Substitutions in a minibinder against a bacterial ATP-binding protein

The binder covered a largely helical surface of a bacterial ATP-binding protein, where hydrophobic side chains lay among charged and polar ones. All structures and outcomes below came from computation, and none was measured in an assay.

Target sequence: MKELTIDATIENIGKVTAFVDEQLEQLNCPLKAQMQIDIAIDELFGNIAHYAYNPETGPATVRVDVLQEPLSVVVTFIDNGIAYDPLAREDPNVALTAQEREIGGLGIYIVKKSMDEISYEYKDGQNILRIKKELLD

Starting binder, 89 residues: MKKKKDDDDDDDFEEEIEALFNEIEEFMKGLPNIKDKKLSKHLYRDLELAEEFLEDPEVFDIDPDDLEEMKEMFEKVKKEIKEELKKEQ

Structure prediction before any mutation:
Amino acid sequence: MKELTIDATIENIGKVTAFVDEQLEQLNCPLKAQMQIDIAIDELFGNIAHYAYNPETGPATVRVDVLQEPLSVVVTFIDNGIAYDPLAREDPNVALTAQEREIGGLGIYIVKKSMDEISYEYKDGQNILRIKKELLD
Amino acid sequence: MKKKKDDDDDDDFEEEIEALFNEIEEFMKGLPNIKDKKLSKHLYRDLELAEEFLEDPEVFDIDPDDLEEMKEMFEKVKKEIKEELKKEQ
């Protein structure tokens, strides 16, 4: 397990991607899986940057775990911002006006399609989002 | 052994993927500096990710249900961006 804690900003996406890619390279991750994981990082870390602390800025922690049988990577995104479940298909208008509501969801759709598992929980004041990708094939 | 393919459907499907990619690209080209607004920045990024997704369909194993869902989502994004542009007038 390795972790990176960094300010959640769009400008820092590349540093997060590099952090994760370095570990994927040590695992001989197939290029296809690496490309899928990189897009997921772009979307999920970007969501934290956009929503978690808005209008402020705050930190996010990115954790990489390796599983065996089958060889898999788990990337965990942790922030201390407002509770926000990006996996909700219909964004309920509970905390935001229609203008502030995220309508897109194309990025989350891509992540759900690309990853073998994705989950969200809010625990102890933290948003915790996990993705898992099997590296065989 | 099961049938492994339907050749006519594959050609039509790839054309539909390309058509959606081109439609998204043309919509984005027609936008002024909308990406300067915070909400519009996120919507614009969603469109860029959708283009990456459609550009490499083999990387993402795109199927007909994916394409139908993406068409629906794209229409929602277009509507929201157009509504935001009206507010700027």

The starting binder met this surface with its second and third helices and the loop between them. A script chose the substitutions, and each variant was compared with the parent, meaning the best design at that point.

Variant 1. Binder His42 was changed to Arg and Val77 to Ile. His42 had rested against target His50 and Tyr51 and hydrogen-bonded to Glu102, while Val77 had grazed target Gly104 and Leu106. Per the model, the pair probably boosted affinity, and this variant became the parent. Arg42 hydrogen-bonded to target Tyr51, and Ile77 packed against Ile103, Gly104 and Leu106. Binder Leu39 and Leu43 also reached target Ile103, and binder Ala50 reached Leu106. Tighter hydrophobic packing may explain the gain, although neither substitution was tested alone.

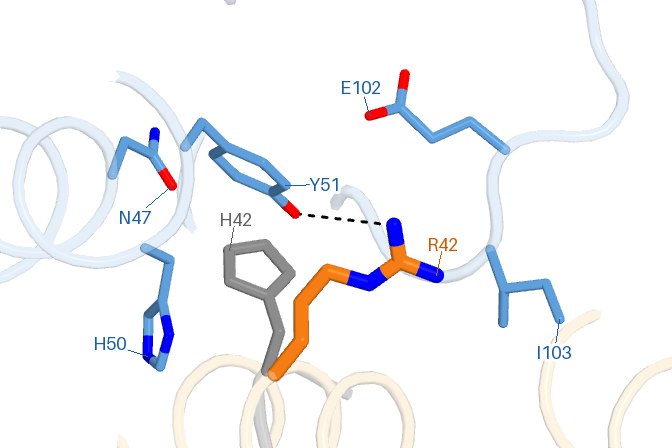
Binder His42 (gray) to Arg (orange), with target Asn47, His50, Tyr51, Glu102 and Ile103 in blue. Only one of the repeated predictions is pictured each time, with dashes for its possible hydrogen bonds; the text counts only contacts that most of the models share.

Variant 2. Binder Lys38, which only brushed target Asn54 in the parent, was changed to Arg. With this substitution, the modelled binder held the target less firmly. Arg38 hydrogen-bonded to Asn54, but binder Leu39 lost contact with target Ile103. The added polar contact may have been worth less than the lost packing.

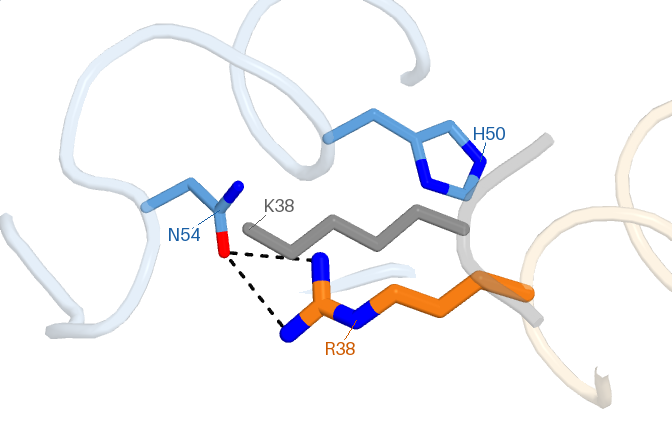
Binder Lys38 to Arg, with target His50 and Asn54.

Variant 3. Binder Lys41 was changed to Phe and Leu49 to Met. Lys41 had made no lasting target contact, whereas Leu49 had lain against target Ile39, Asp42 and Glu43. According to the prediction, this variant bound worse than the parent. Phe41 met target Ile10 and His50, and Met49 shifted to Ile110. Binder Arg45 left target Ile10, and binder Asp46 lost hydrogen bonds to the backbone of target Leu106 and Gly107, suggesting that the new side chains disturbed the seating of the second helix.

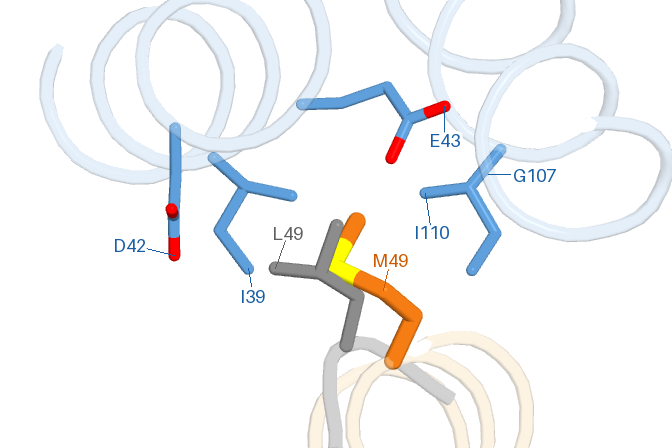
Binder Leu49 to Met, with target Ile39, Asp42, Glu43, Gly107 and Ile110.

Variant 4. Binder Asn22 in the first helix was changed to Asp, and Asn33 in a loop to Gly. Neither had a persistent target contact. Per the model, the pair probably lowered affinity. The new residues also stayed clear of the target, yet binder Leu39, Arg45 and Asp46 lost packing against target Ile103, Ile10 and Gly104, respectively. Any effect was presumably indirect, perhaps through added charge or loop flexibility.

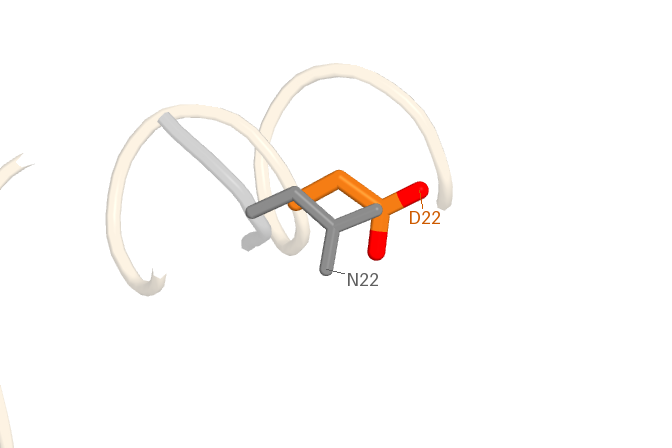
Binder Asn22 to Asp, with no target residue near enough to draw.

Variant 5. Binder Glu58 was changed to Ala and Lys76 to Leu. Glu58, in the interface loop, had lightly touched target Lys32, and Lys76 had no regular partner on the target. With both substitutions, the binder was predicted to hold the target less firmly. The Ala58 backbone hydrogen-bonded to Lys32, Leu76 found no partner, and binder Arg42 lost its contacts with target Tyr51. That loss, or the removal of a negative charge near Lys32, may have contributed.

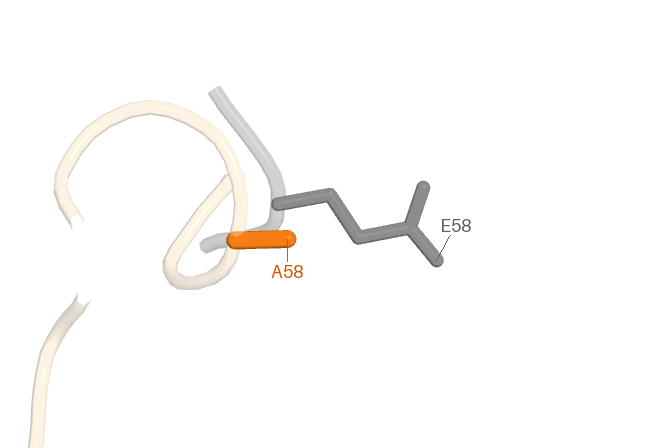
Binder Glu58 to Ala, with no target residue in drawing range.

Variant 6. Binder Glu58, at the edge of contact with target Lys32, was changed to Ser alone. According to the prediction, this variant bound far worse than the parent. The model could not place it reliably on the target. The slight original contact did not explain so large an effect, although the glutamate may have influenced loop shape or long-range attraction.

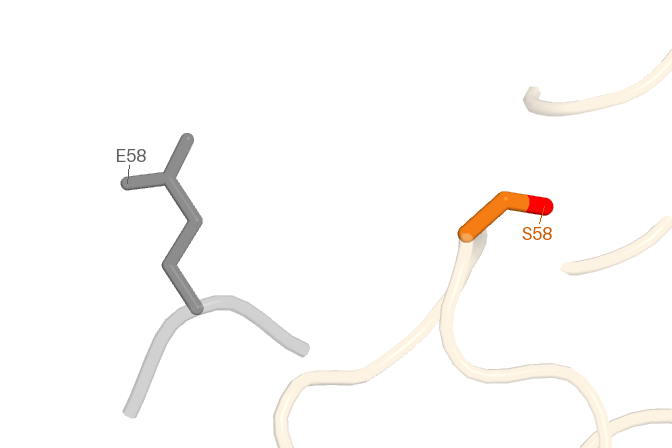
Binder Glu58 to Ser, laid onto the parent's pose, with no target residue near enough to draw.

Variant 7. Binder Lys38 was changed to Asp and Glu69 to Val. Lys38 had skimmed target Asn54, and Glu69 had leaned on target Tyr109. Per the model, the pair probably left affinity about the same, and the parent was retained. Asp38 and Val69 kept those respective contacts. Neither original charge appeared essential, unless the two effects cancelled.

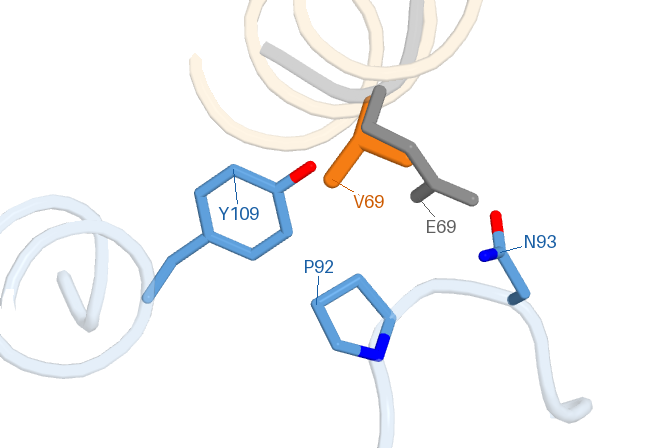
Binder Glu69 to Val, with target Pro92, Asn93 and Tyr109.

Variant 8. Binder Lys38 was changed to Asn, as was Leu49. The lysine had grazed target Asn54, and the leucine had covered target Ile39, Asp42 and Glu43. With these substitutions, the modelled binder held the target less firmly. Asn38 remained marginal, while Asn49 exchanged the leucine's packing for a hydrogen bond to target Asp42. Binder Phe53 also lost target Lys113. An amide may have been a poor replacement for a hydrophobic side chain here, although the change at position 38 could have contributed.

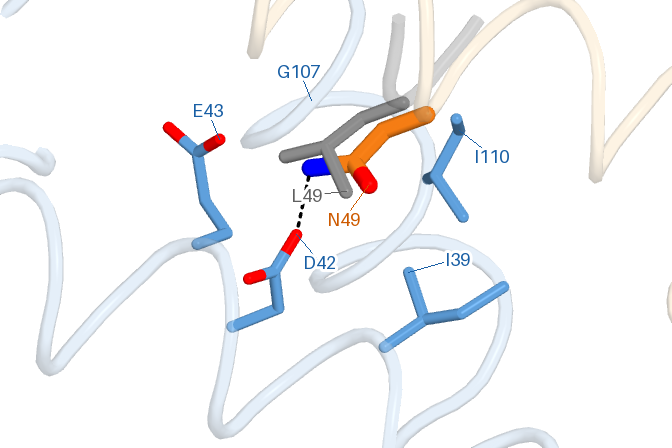
Binder Leu49 to Asn, with target Ile39, Asp42, Glu43, Gly107 and Ile110.

Variant 9. Binder Lys41, which had no stable target contact, was changed to Phe alone. According to the prediction, this variant bound worse than the parent. Phe41 again lay against target Ile10 and His50. However, binder Arg45 lost Ile10, binder Arg42 lost its hydrogen bond to target Tyr51, and binder Leu39 lost target Ile103. The ring seemed to gain its contacts at its neighbors' expense.

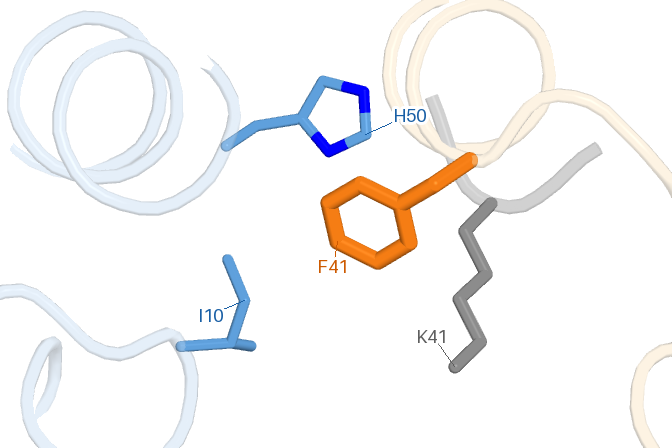
Binder Lys41 to Phe, with target Ile10 and His50.

Variant 10. Binder Glu58 was changed to Thr and Met73 to Leu. Glu58 had brushed target Lys32, and Met73 had packed against target Gly105, Leu106 and Tyr109. Per the model, the pair probably lowered affinity. Thr58 stayed peripheral, and Leu73 kept Leu106 and Tyr109 but no longer reached Gly105. The shorter leucine may have fitted less well, but every variant lacking Glu58 had fared worse, so the cause remained ambiguous.

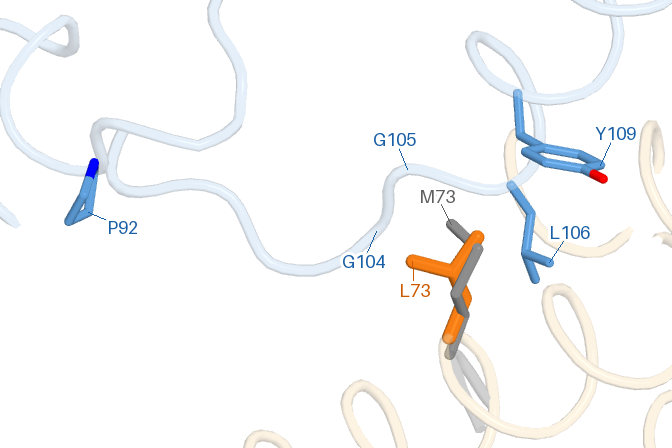
Binder Met73 to Leu, with target Pro92, Gly104, Gly105, Leu106 and Tyr109.

Variant 11. Binder Phe60 was changed to Leu and Met70 to Ser. Phe60 had rested on target Gln36 and Ile39, and Met70 on target Leu106 and Tyr109. With this pair, the binder was predicted to hold the target far less firmly. No dependable bound arrangement emerged. Shrinking two hydrophobic side chains probably removed important packing, but their shares could not be separated.

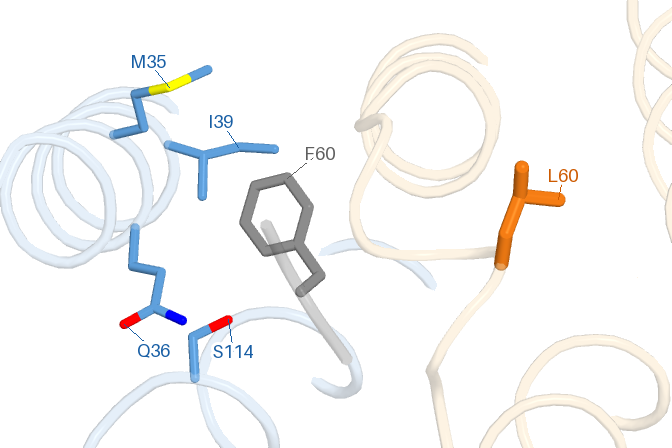
Binder Phe60 to Leu, laid onto the parent's pose, with target Met35, Gln36, Ile39 and Ser114.

Variant 12. Binder Leu49, seated against target Ile39, Asp42 and Glu43, was changed to Met alone. According to the prediction, this variant bound worse than the parent. Met49 touched target Glu43 and Gly107, and binder Asp46 again lost its hydrogen bonds to the backbone of target Leu106 and Gly107. Since Met and Asn both appeared in poorer variants, the site seemed to favor leucine's branched shape as well as its hydrophobicity.

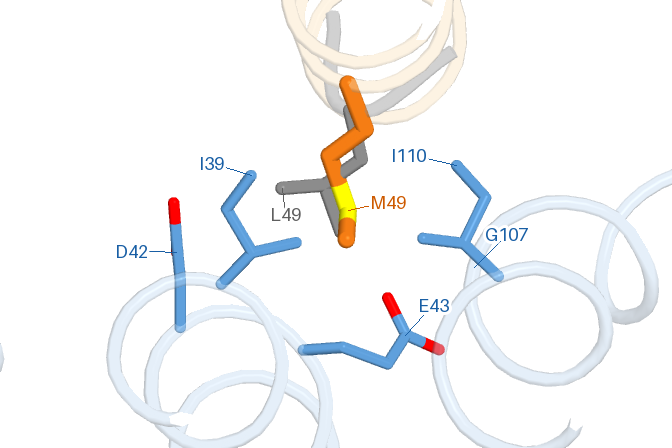
Binder Leu49 to Met, with target Ile39, Asp42, Glu43, Gly107 and Ile110.

Variant 13. Binder Glu80, which lay against target Ile103 from the third helix, was changed to Val. Per the model, this probably did not alter affinity appreciably, and the parent was kept. Val80 touched both Gln99 and Ile103 of the target, while binder Leu39, Arg42 and Asp46 each lost some packing. The gain and the losses may have balanced.

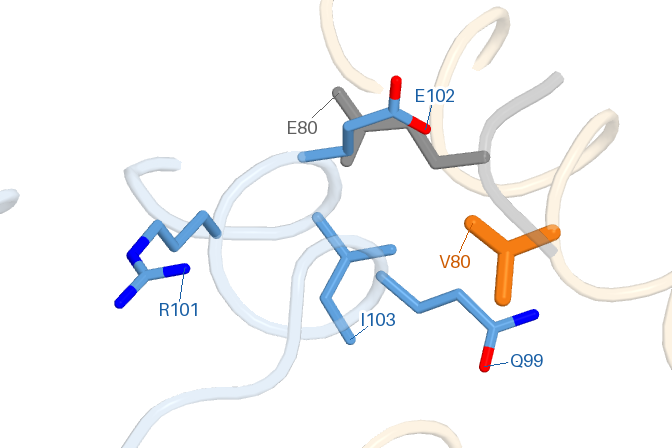
Binder Glu80 to Val, with target Gln99, Arg101, Glu102 and Ile103.

Variant 14. Binder Arg45, which packed against target Ile10, was changed to Asn. With this substitution, the modelled binder held the target more firmly, and it became the parent. Asn45 only grazed target Ile10 and His50. However, binder Lys41 formed a salt bridge with target Glu11, and binder Arg42 hydrogen-bonded to target Asn47. Binder Asp46 moved from target Gly104 and Gly105 to Ile103, which binder Leu39 no longer touched. The smaller side chain probably let the helix settle so that its neighbors found better partners.

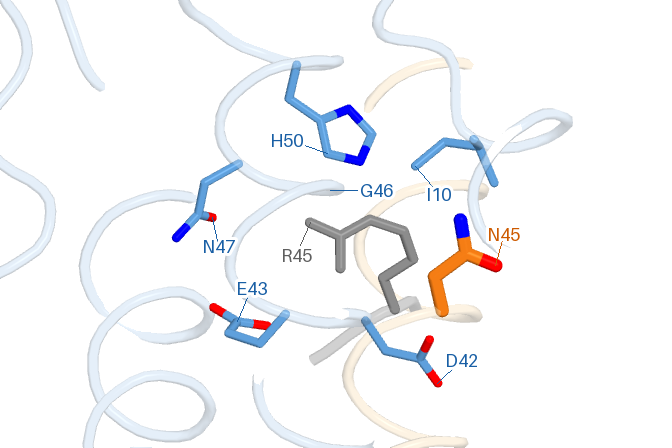
Binder Arg45 to Asn, with target Ile10, Asp42, Glu43, Gly46, Asn47 and His50.

Variant 15. Binder Leu39 was changed to His and Arg42 to Ile. Leu39 had touched target Gln99. Arg42 had formed a salt bridge with target Glu43, hydrogen-bonded to Asn47 and Tyr51, and packed against His50, Tyr51 and Ile103. According to the prediction, this variant bound far worse than the parent. Its position on the target was left uncertain. Isoleucine could supply none of the arginine's polar bonds, a plausible cause, although His39 may also have interfered.

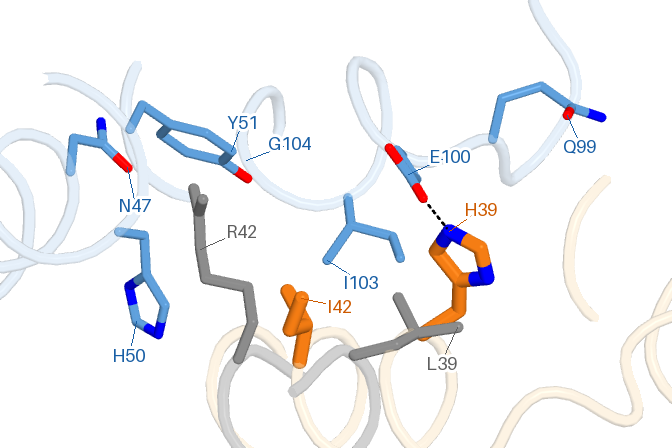
Binder Arg42 to Ile and Leu39 to His, with target Asn47, His50, Tyr51, Gln99 and Ile103.

Variant 16. Binder Met70 was changed to Ile and Glu84 to Leu. Met70 had packed against target Leu106 and Tyr109, and Glu84 had just reached target Gln99. Per the model, the pair probably boosted affinity, and both substitutions were carried forward. Ile70 preserved the methionine's contacts, Leu84 packed against Gln99, and binder Asn45 gained a hydrogen bond to target Asp42. A less flexible side chain at position 70 or fuller packing at position 84 could have been responsible.

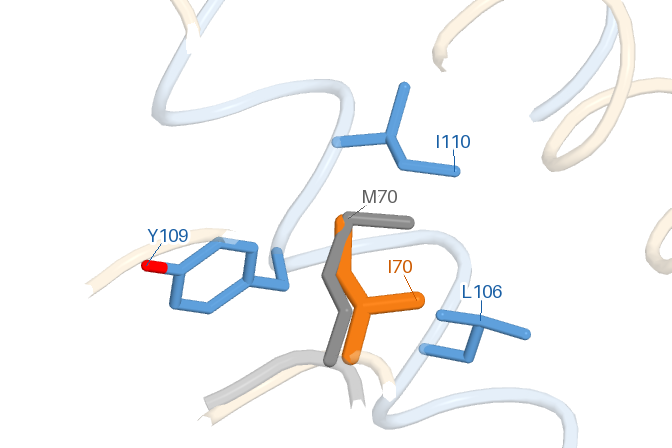
Binder Met70 to Ile, with target Leu106, Tyr109 and Ile110.

Variant 17. Binder Lys41, now in a salt bridge with target Glu11, was changed to Phe. With this substitution, the binder was predicted to hold the target far less firmly. Phe41 rested on target His50, and the salt bridge was gone. Binder Asn45 lost its hydrogen bond to target Asp42, binder Leu39 left target Gln99, and binder Asp46 shifted from target Ile103 to Leu106 and Gly107. The penalty exceeded that in variant 9, probably because the lysine had since acquired a charged partner.

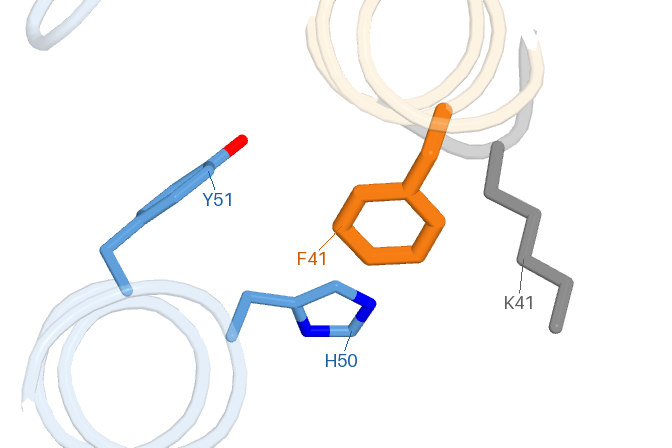
Binder Lys41 to Phe, with the parent laid onto the new pose and target His50 and Tyr51 shown.

Variant 16 was the best design overall, carrying His42 to Arg, Arg45 to Asn, Met70 to Ile, Val77 to Ile and Glu84 to Leu. It was predicted to bind far better than the starting binder, and its interface was modelled with confidence.

Final binder: MKKKKDDDDDDDFEEEIEALFNEIEEFMKGLPNIKDKKLSKRLYNDLELAEEFLEDPEVFDIDPDDLEEIKEMFEKIKKEIKELLKKEQ

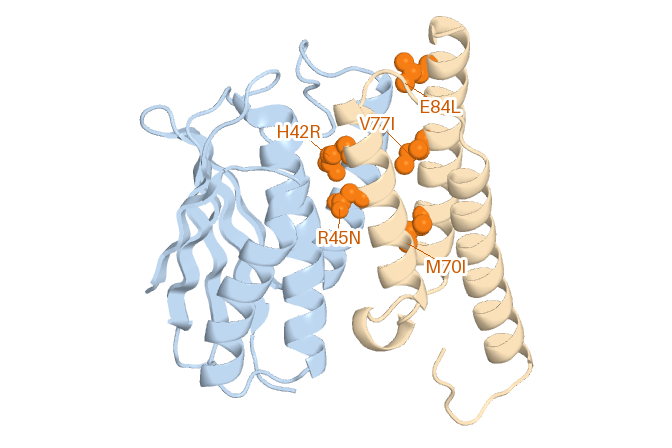
The final complex, with the target in pale blue, the binder in pale orange and the side chains that differ from the start as orange spheres.

Along the binder's second helix, the predictions favored specific polar partners: Lys41 for target Glu11, Arg42 for target Glu43 and Asn47, and a compact Asn45 for target Asp42. Around the target's hydrophobic residues, they favored designs with well-fitted nonpolar side chains. Binder Leu49, Phe53 and Phe60 covered target Ile39, while binder Ile70 and Met73 covered target Leu106 and Tyr109. Binder Ile77 packed against target Ile103 and Leu106, and binder Leu84 against target Gln99. Binder Asp61, Asp63 and Asp66 supplied acidic partners for target Lys32 or Lys113, although they were never varied.

The predictions disfavored Phe at binder position 41, Met at 49, Arg at 38 and the loss of Glu58. Paired substitutions also cautioned against removing Arg42, making position 49 polar or shrinking positions 60 and 70 together. Valine appeared tolerable at positions 69 and 80. Overall, a new contact was often not enough for a predicted gain when neighboring residues lost theirs.